User: The target is a putative acetyltransferase from Actinomycetota.

Target sequence: MPTGTVIREMREAEYPLLEDFLYGAIFVPEDFDGEIPRSIIREPELAAFIEGFGTLPDDHCLVAEIETTVVGAAWARIVRTYGHVDDATPLLSISLLPEHRGRGIGTALMDRLLDQLRTLGHRRASLSVQKANPALRLYRRADFVDHREEGDELIMIKDLAEGTRSR

Starting binder sequence: MTKEEFIAYVRKVLEALKEKTYTIEEAIEWLREVQEYREKYKGERFSGREQILKLYALALLKEILREEGFEEGIDEEDEERRRR

All structures and outcomes here are computational predictions, judged at the binding interface, rather than measurements.

What is your best estimate of how K62R with R81E affects binding?

Reply: It weakens it, by this estimate. The binder's Lys62, in helix 3, forms a salt bridge with target Glu43, while Arg81, in helix 4, hydrogen-bonds to the target's Arg42 backbone and rests against Pro44. The mutant cannot be placed reliably. Glu81 may be repelled by this acidic patch, but neither mutation is tested alone.

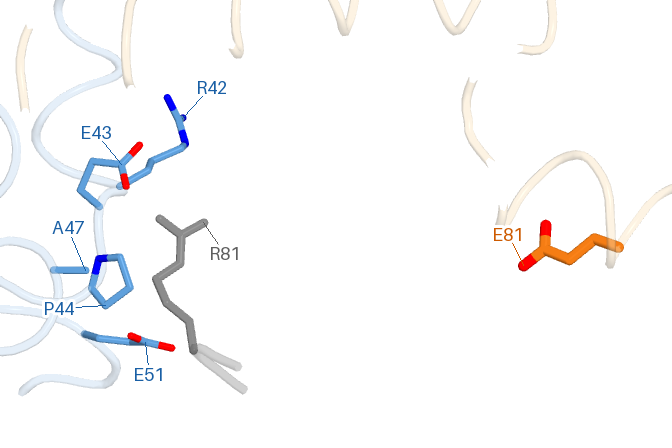
R81E overlaid on the earlier pose near target Arg42, Glu43 and Pro44, with the old side chain gray, the new one orange and target residues blue. The close-ups each come from a single predicted structure, whose polar contacts are dashed; the description keeps to bonds found in a majority of the models.

User: Tell me plainly whether R49M with E63K helps or harms.

Reply: Neither, in the prediction. In helix 3, Met49 trades arginine's salt bridge to target Asp31 for packing against Pro29 and Gln130. Lys63 loses glutamate's faint touch on target Pro37 and Ser39. The binder shifts, and gains and losses elsewhere seem to cancel.

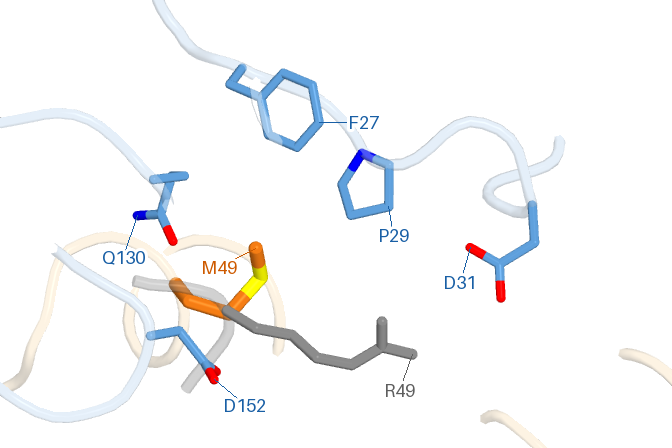
R49M beside target Pro29, Asp31 and Gln130.

User: What would you expect L60I to do to binding strength?

Reply: I would expect it to weaken binding. Leu60, in helix 3, only grazes target Pro37, yet the isoleucine version has no dependable pose. That contact explains little; perhaps branching next to the backbone suits the helix poorly.

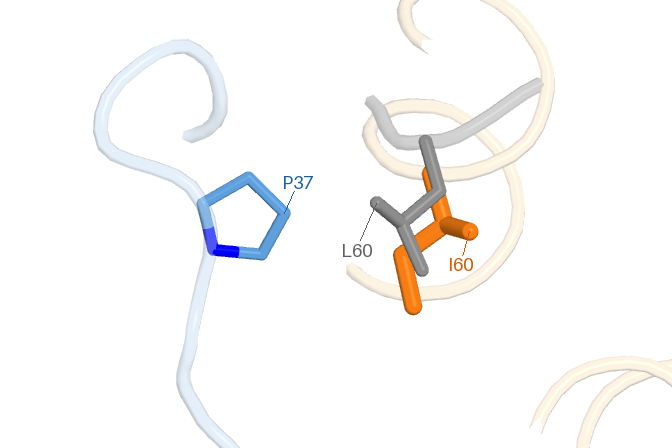
L60I beside target Pro37.

User: State how R84K alters the interaction.

Reply: The modelled interaction is essentially unaltered. Neither side chain at the binder's tail holds a lasting contact with the target.

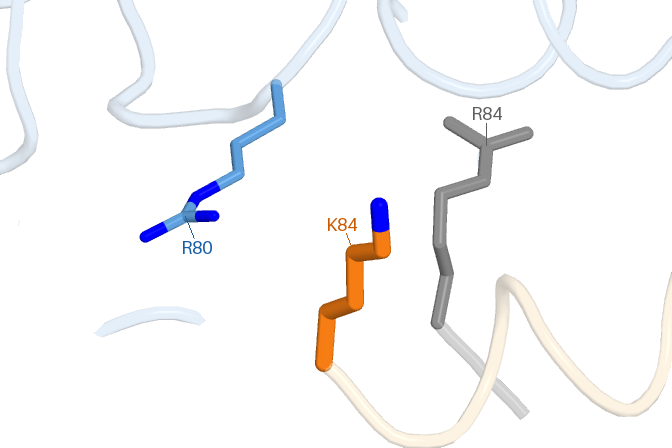
R84K, with the old binder overlaid on the new pose, and target Arg80.

User: Imagine the best design so far with R49W and L55F. How would its affinity compare?

Reply: Predicted affinity is comparable. Trp49 gives up the bridge to target Asp31 but lies against Val28, Pro29, Phe32 and Gln130, and its backbone bonds to Glu153. Also in helix 3, Phe55 keeps leucine's contacts with target Ile40 and Glu43 but exchanges Glu45 and Leu46 for Pro37 and Ser39. The binder moves and its Arg38 loses its salt bridges, perhaps offsetting the added packing.

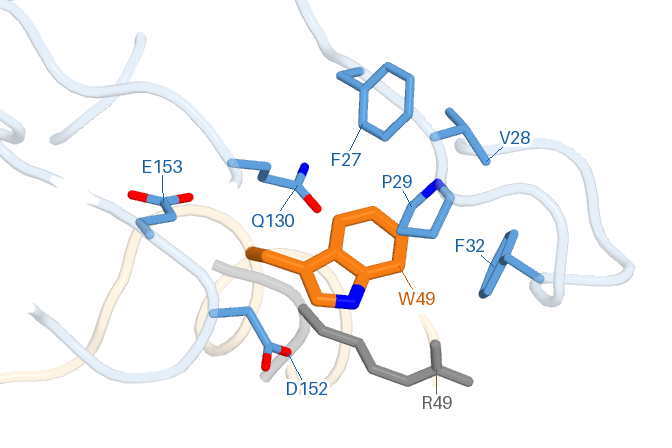
R49W among target Val28, Pro29, Phe32 and Gln130.

User: Would you estimate that R84D strengthens, weakens or preserves binding?

Reply: Preserves it, by this estimate. Even with its charge reversed, the tail residue stays unengaged.

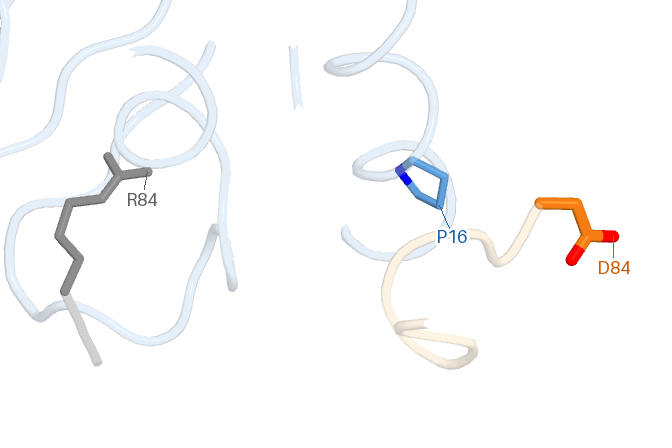
R84D, with the old binder overlaid on the new pose, and target Pro16.

User: Does S47T help or harm?

Reply: It is predicted to help, making this the best design so far. Ser47, in the loop before helix 3, brushes target Glu150, Asp152 and Glu153; threonine also brushes Gly151. The binder's Gly48 backbone takes over from Gln51 in hydrogen-bonding to target Glu153, and its Arg45 meets target Arg148. The extra methyl group may settle the loop against this edge.

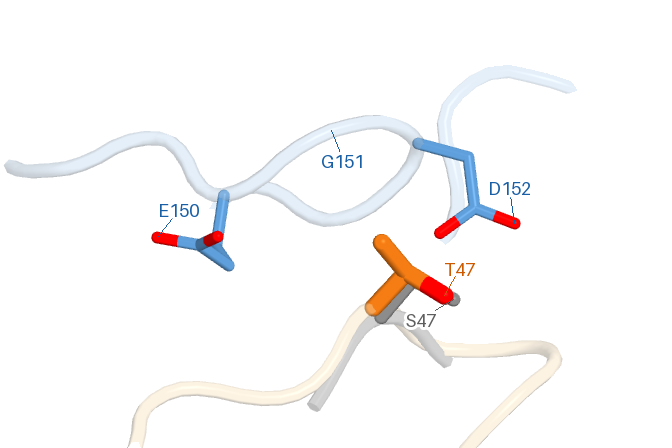
S47T beside target Glu150, Gly151 and Asp152.

User: What do you expect from R38Q with L55A?

Reply: Stronger predicted binding, so both join S47T in the best design so far. Gln38, in helix 2, drops arginine's bridges to target Glu43 and Glu45, only skimming the latter. Ala55 retains target Ile40 and Glu43 but releases Glu45 and Leu46. The binder repositions, bringing its Gln51 against target Glu45 and its Arg49 to Gln130 and Glu153, though some loop contacts go. Less bulk may let helix 3 seat better.

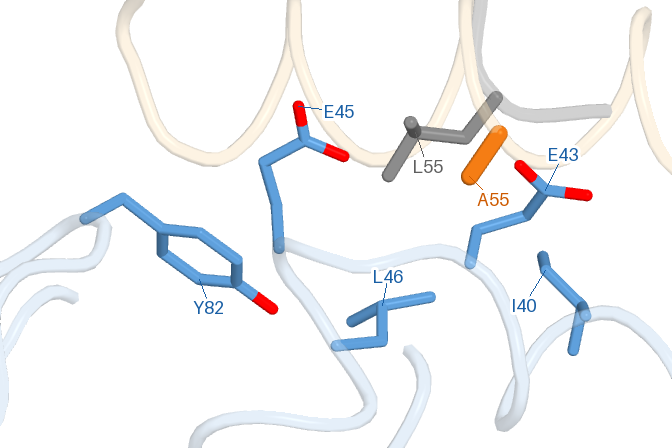
L55A among target Ile40, Glu43, Glu45 and Leu46.

User: How do R45V and F46Q together alter the interaction?

Reply: The computed interaction is greatly diminished. In the binder's loop, Arg45 sits near the like-charged target Arg148, whereas Val45 just reaches Thr81. Position 46 grazes target Tyr82 either way. These contacts do not explain the drop; the original residues may support the loop's shape.

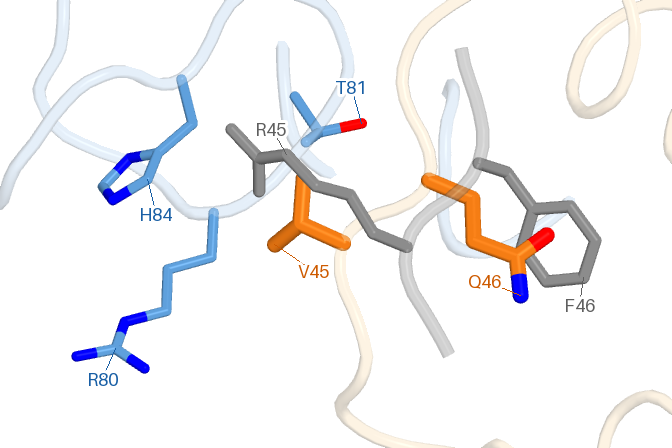
R45V and F46Q, with the old binder overlaid on the new pose, near target Arg80, Thr81 and His84.

User: How would affinity compare with only Q38R added to the best design so far?

Reply: It is modelled as roughly unchanged, so Gln38 stays. Arginine restores the bridges to target Glu43 and Glu45 and leans on Pro44, to no clear benefit. This suggests that L55A supplied the earlier gain.

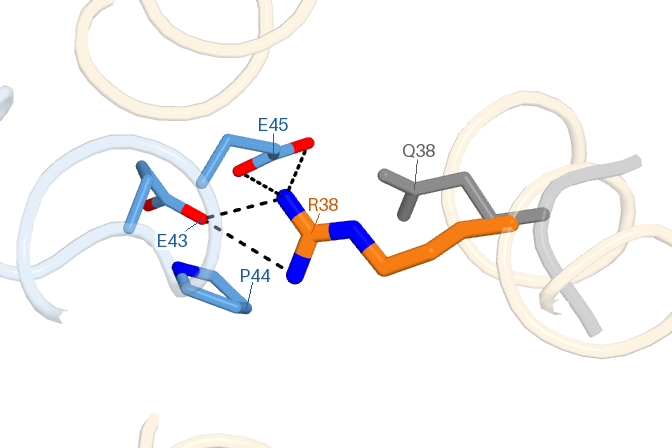
Q38R beside target Glu43, Pro44 and Glu45.

User: What is your estimate for K18M with A59L?

Reply: Much weaker binding, by this estimate, with no trustworthy pose. Lys18, in helix 1, hydrogen-bonds to the target's Asp31 backbone and contacts Phe32; methionine's side chain cannot donate that bond. Ala59, in helix 3, nestles against target Pro37 and Ile40, where leucine may not fit. Either could be responsible.

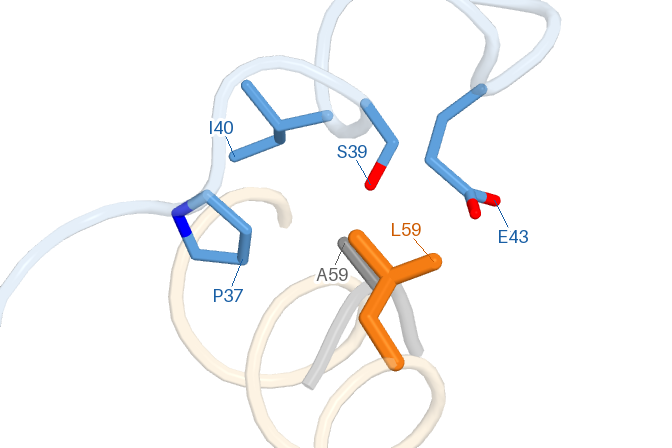
A59L near target Pro37, Ser39, Ile40 and Glu43.

User: Plainly, does I52F help or harm?

Reply: It harms the predicted binding badly. Ile52, in helix 3, sits against target Ile26, and with phenylalanine no convincing complex emerges. The ring is probably the wrong size or shape for this hydrophobic spot.

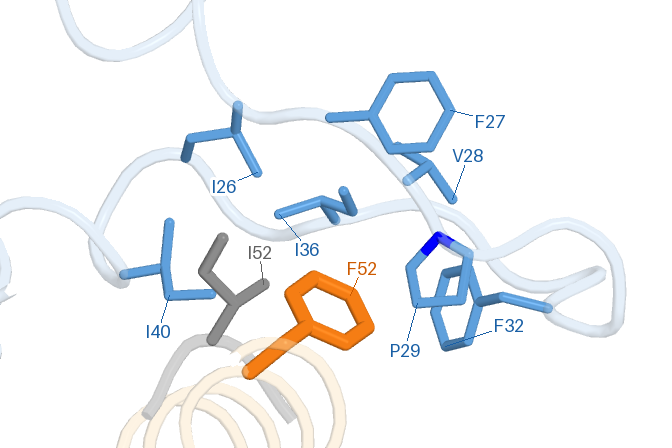
I52F among target Ile26, Phe27, Phe32 and Ile40.

User: What would you expect of V34A with Y56L?

Reply: Probably no change in predicted binding. Position 34, in helix 2, stays off the target. In helix 3, Leu56 keeps tyrosine's contacts with target Phe32 and Ile36 and swaps Pro37 for Ile40. The binder's Leu53 and Leu60 add packing nearby, so an aromatic ring seems dispensable here.

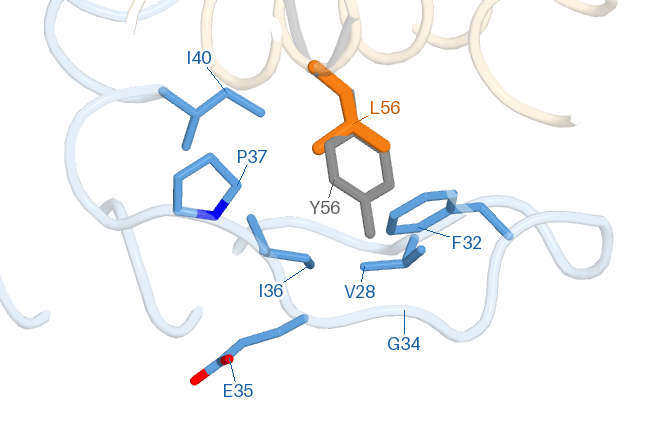
Y56L among target Phe32, Ile36, Pro37 and Ile40.

User: State how I52L with Y56F alters the interaction.

Reply: The predicted interaction is sharply diminished, and the pose becomes uncertain. The binder's Ile52 meets target Ile26, and its Tyr56 covers target Phe32, Ile36 and Pro37. Since position 56 accepts leucine and position 52 has already proved sensitive, I suspect I52L, though the pair is not separated.

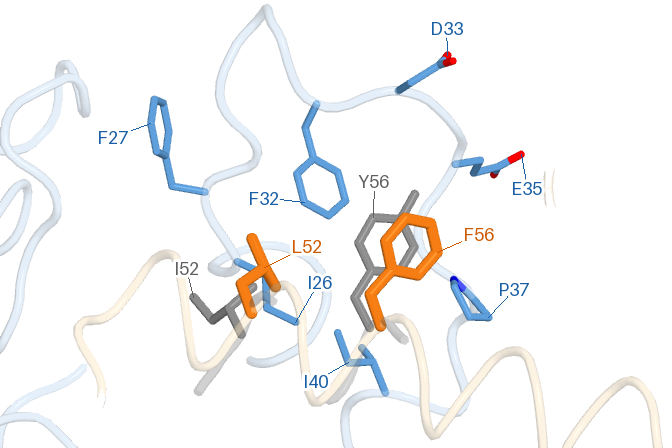
I52L and Y56F near target Ile26, Phe32 and Pro37.

User: Imagine adding Q38I and L53F. How would affinity compare?

Reply: Predicted affinity is far lower, without a credible pose. The binder's Gln38 only skims target Glu45, and its Leu53, in helix 3, only skims Glu30. Such light contacts do not account for the loss.

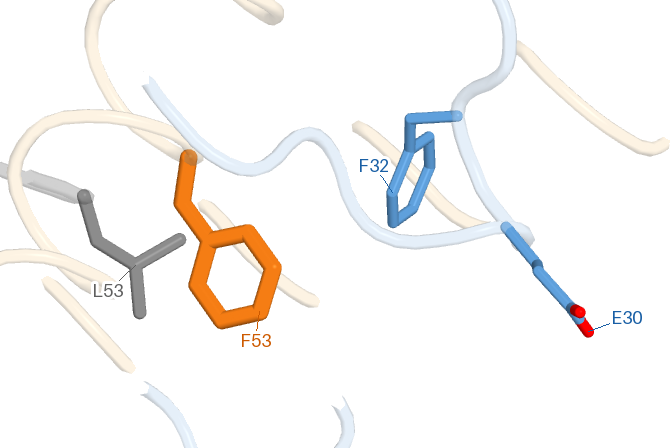
L53F near target Glu30 and Phe32.

User: By your estimate, do F46Y and Q51V strengthen, weaken or preserve binding?

Reply: They strengthen it, by this estimate, and both are kept. Tyr46 still grazes target Tyr82 and now brushes Glu45. In helix 3, Val51 keeps glutamine's packing against target Glu45 and Tyr82 and adds Leu46. A compact nonpolar side chain plausibly suits that patch, although the credit cannot be divided.

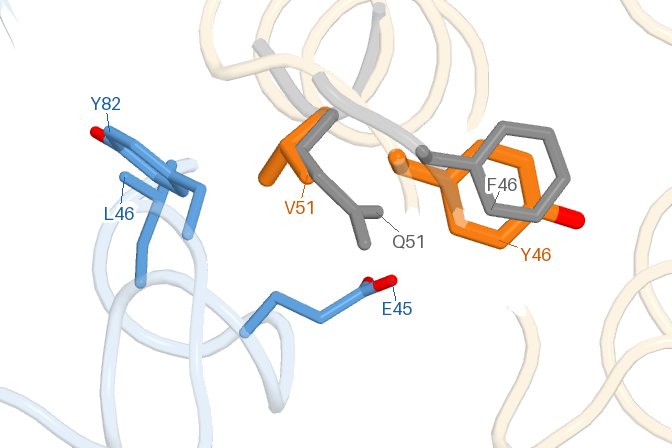
F46Y and Q51V beside target Glu45, Leu46 and Tyr82.

User: Which design is best overall, and what does this target want?

Reply: The best carries R38Q, F46Y, S47T, Q51V and L55A. It is predicted to bind far better than the starting design, with a confidently modelled interface.

Its sequence: MTKEEFIAYVRKVLEALKEKTYTIEEAIEWLREVQEYQEKYKGERYTGREVILKAYALALLKEILREEGFEEGIDEEDEERRRR

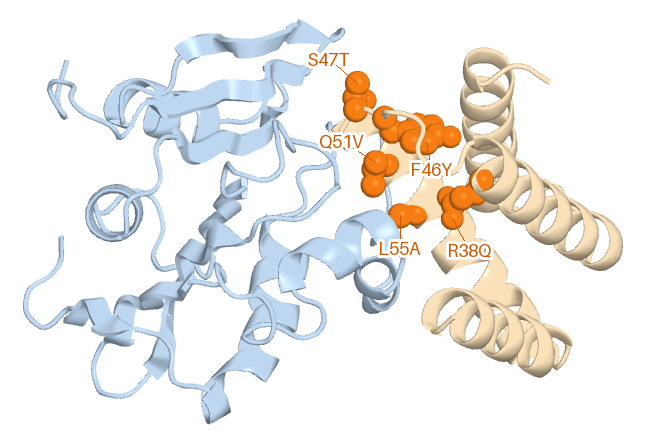
The final complex, with the target pale blue, the binder pale orange and side chains that differ from the start as orange spheres.

The predictions favor a closely fitted, nonpolar face on binder helix 3. Ile52 meets target Ile26, Val51 meets Leu46 and Tyr82, and tyrosine or leucine at 56 covers Phe32 and Ile36. Small alanines at 55 and 59 lie against target Ile40, with Leu53 on Phe32 and Leu60 on Pro37. In the preceding loop, threonine is favored at 47, against target Glu150, with the Gly48 backbone bonding to Glu153.

Positive binder residues meet the target's acidic rim: Lys18 pairs with Asp33, Arg49 with Asp152, Lys54 with Glu45, and Lys62 and Arg82 with Glu43. Extra salt bridges from position 38 bring no clear predicted gain, and positions 49 and 84 appear tolerant.

The predictions disfavor phenylalanine at 52 and isoleucine at 60. On the less certain evidence of paired mutations, they also argue against leucine at 52, more bulk at 53 or 59, a negative charge at 81, and replacing Arg45 together with the aromatic ring at 46.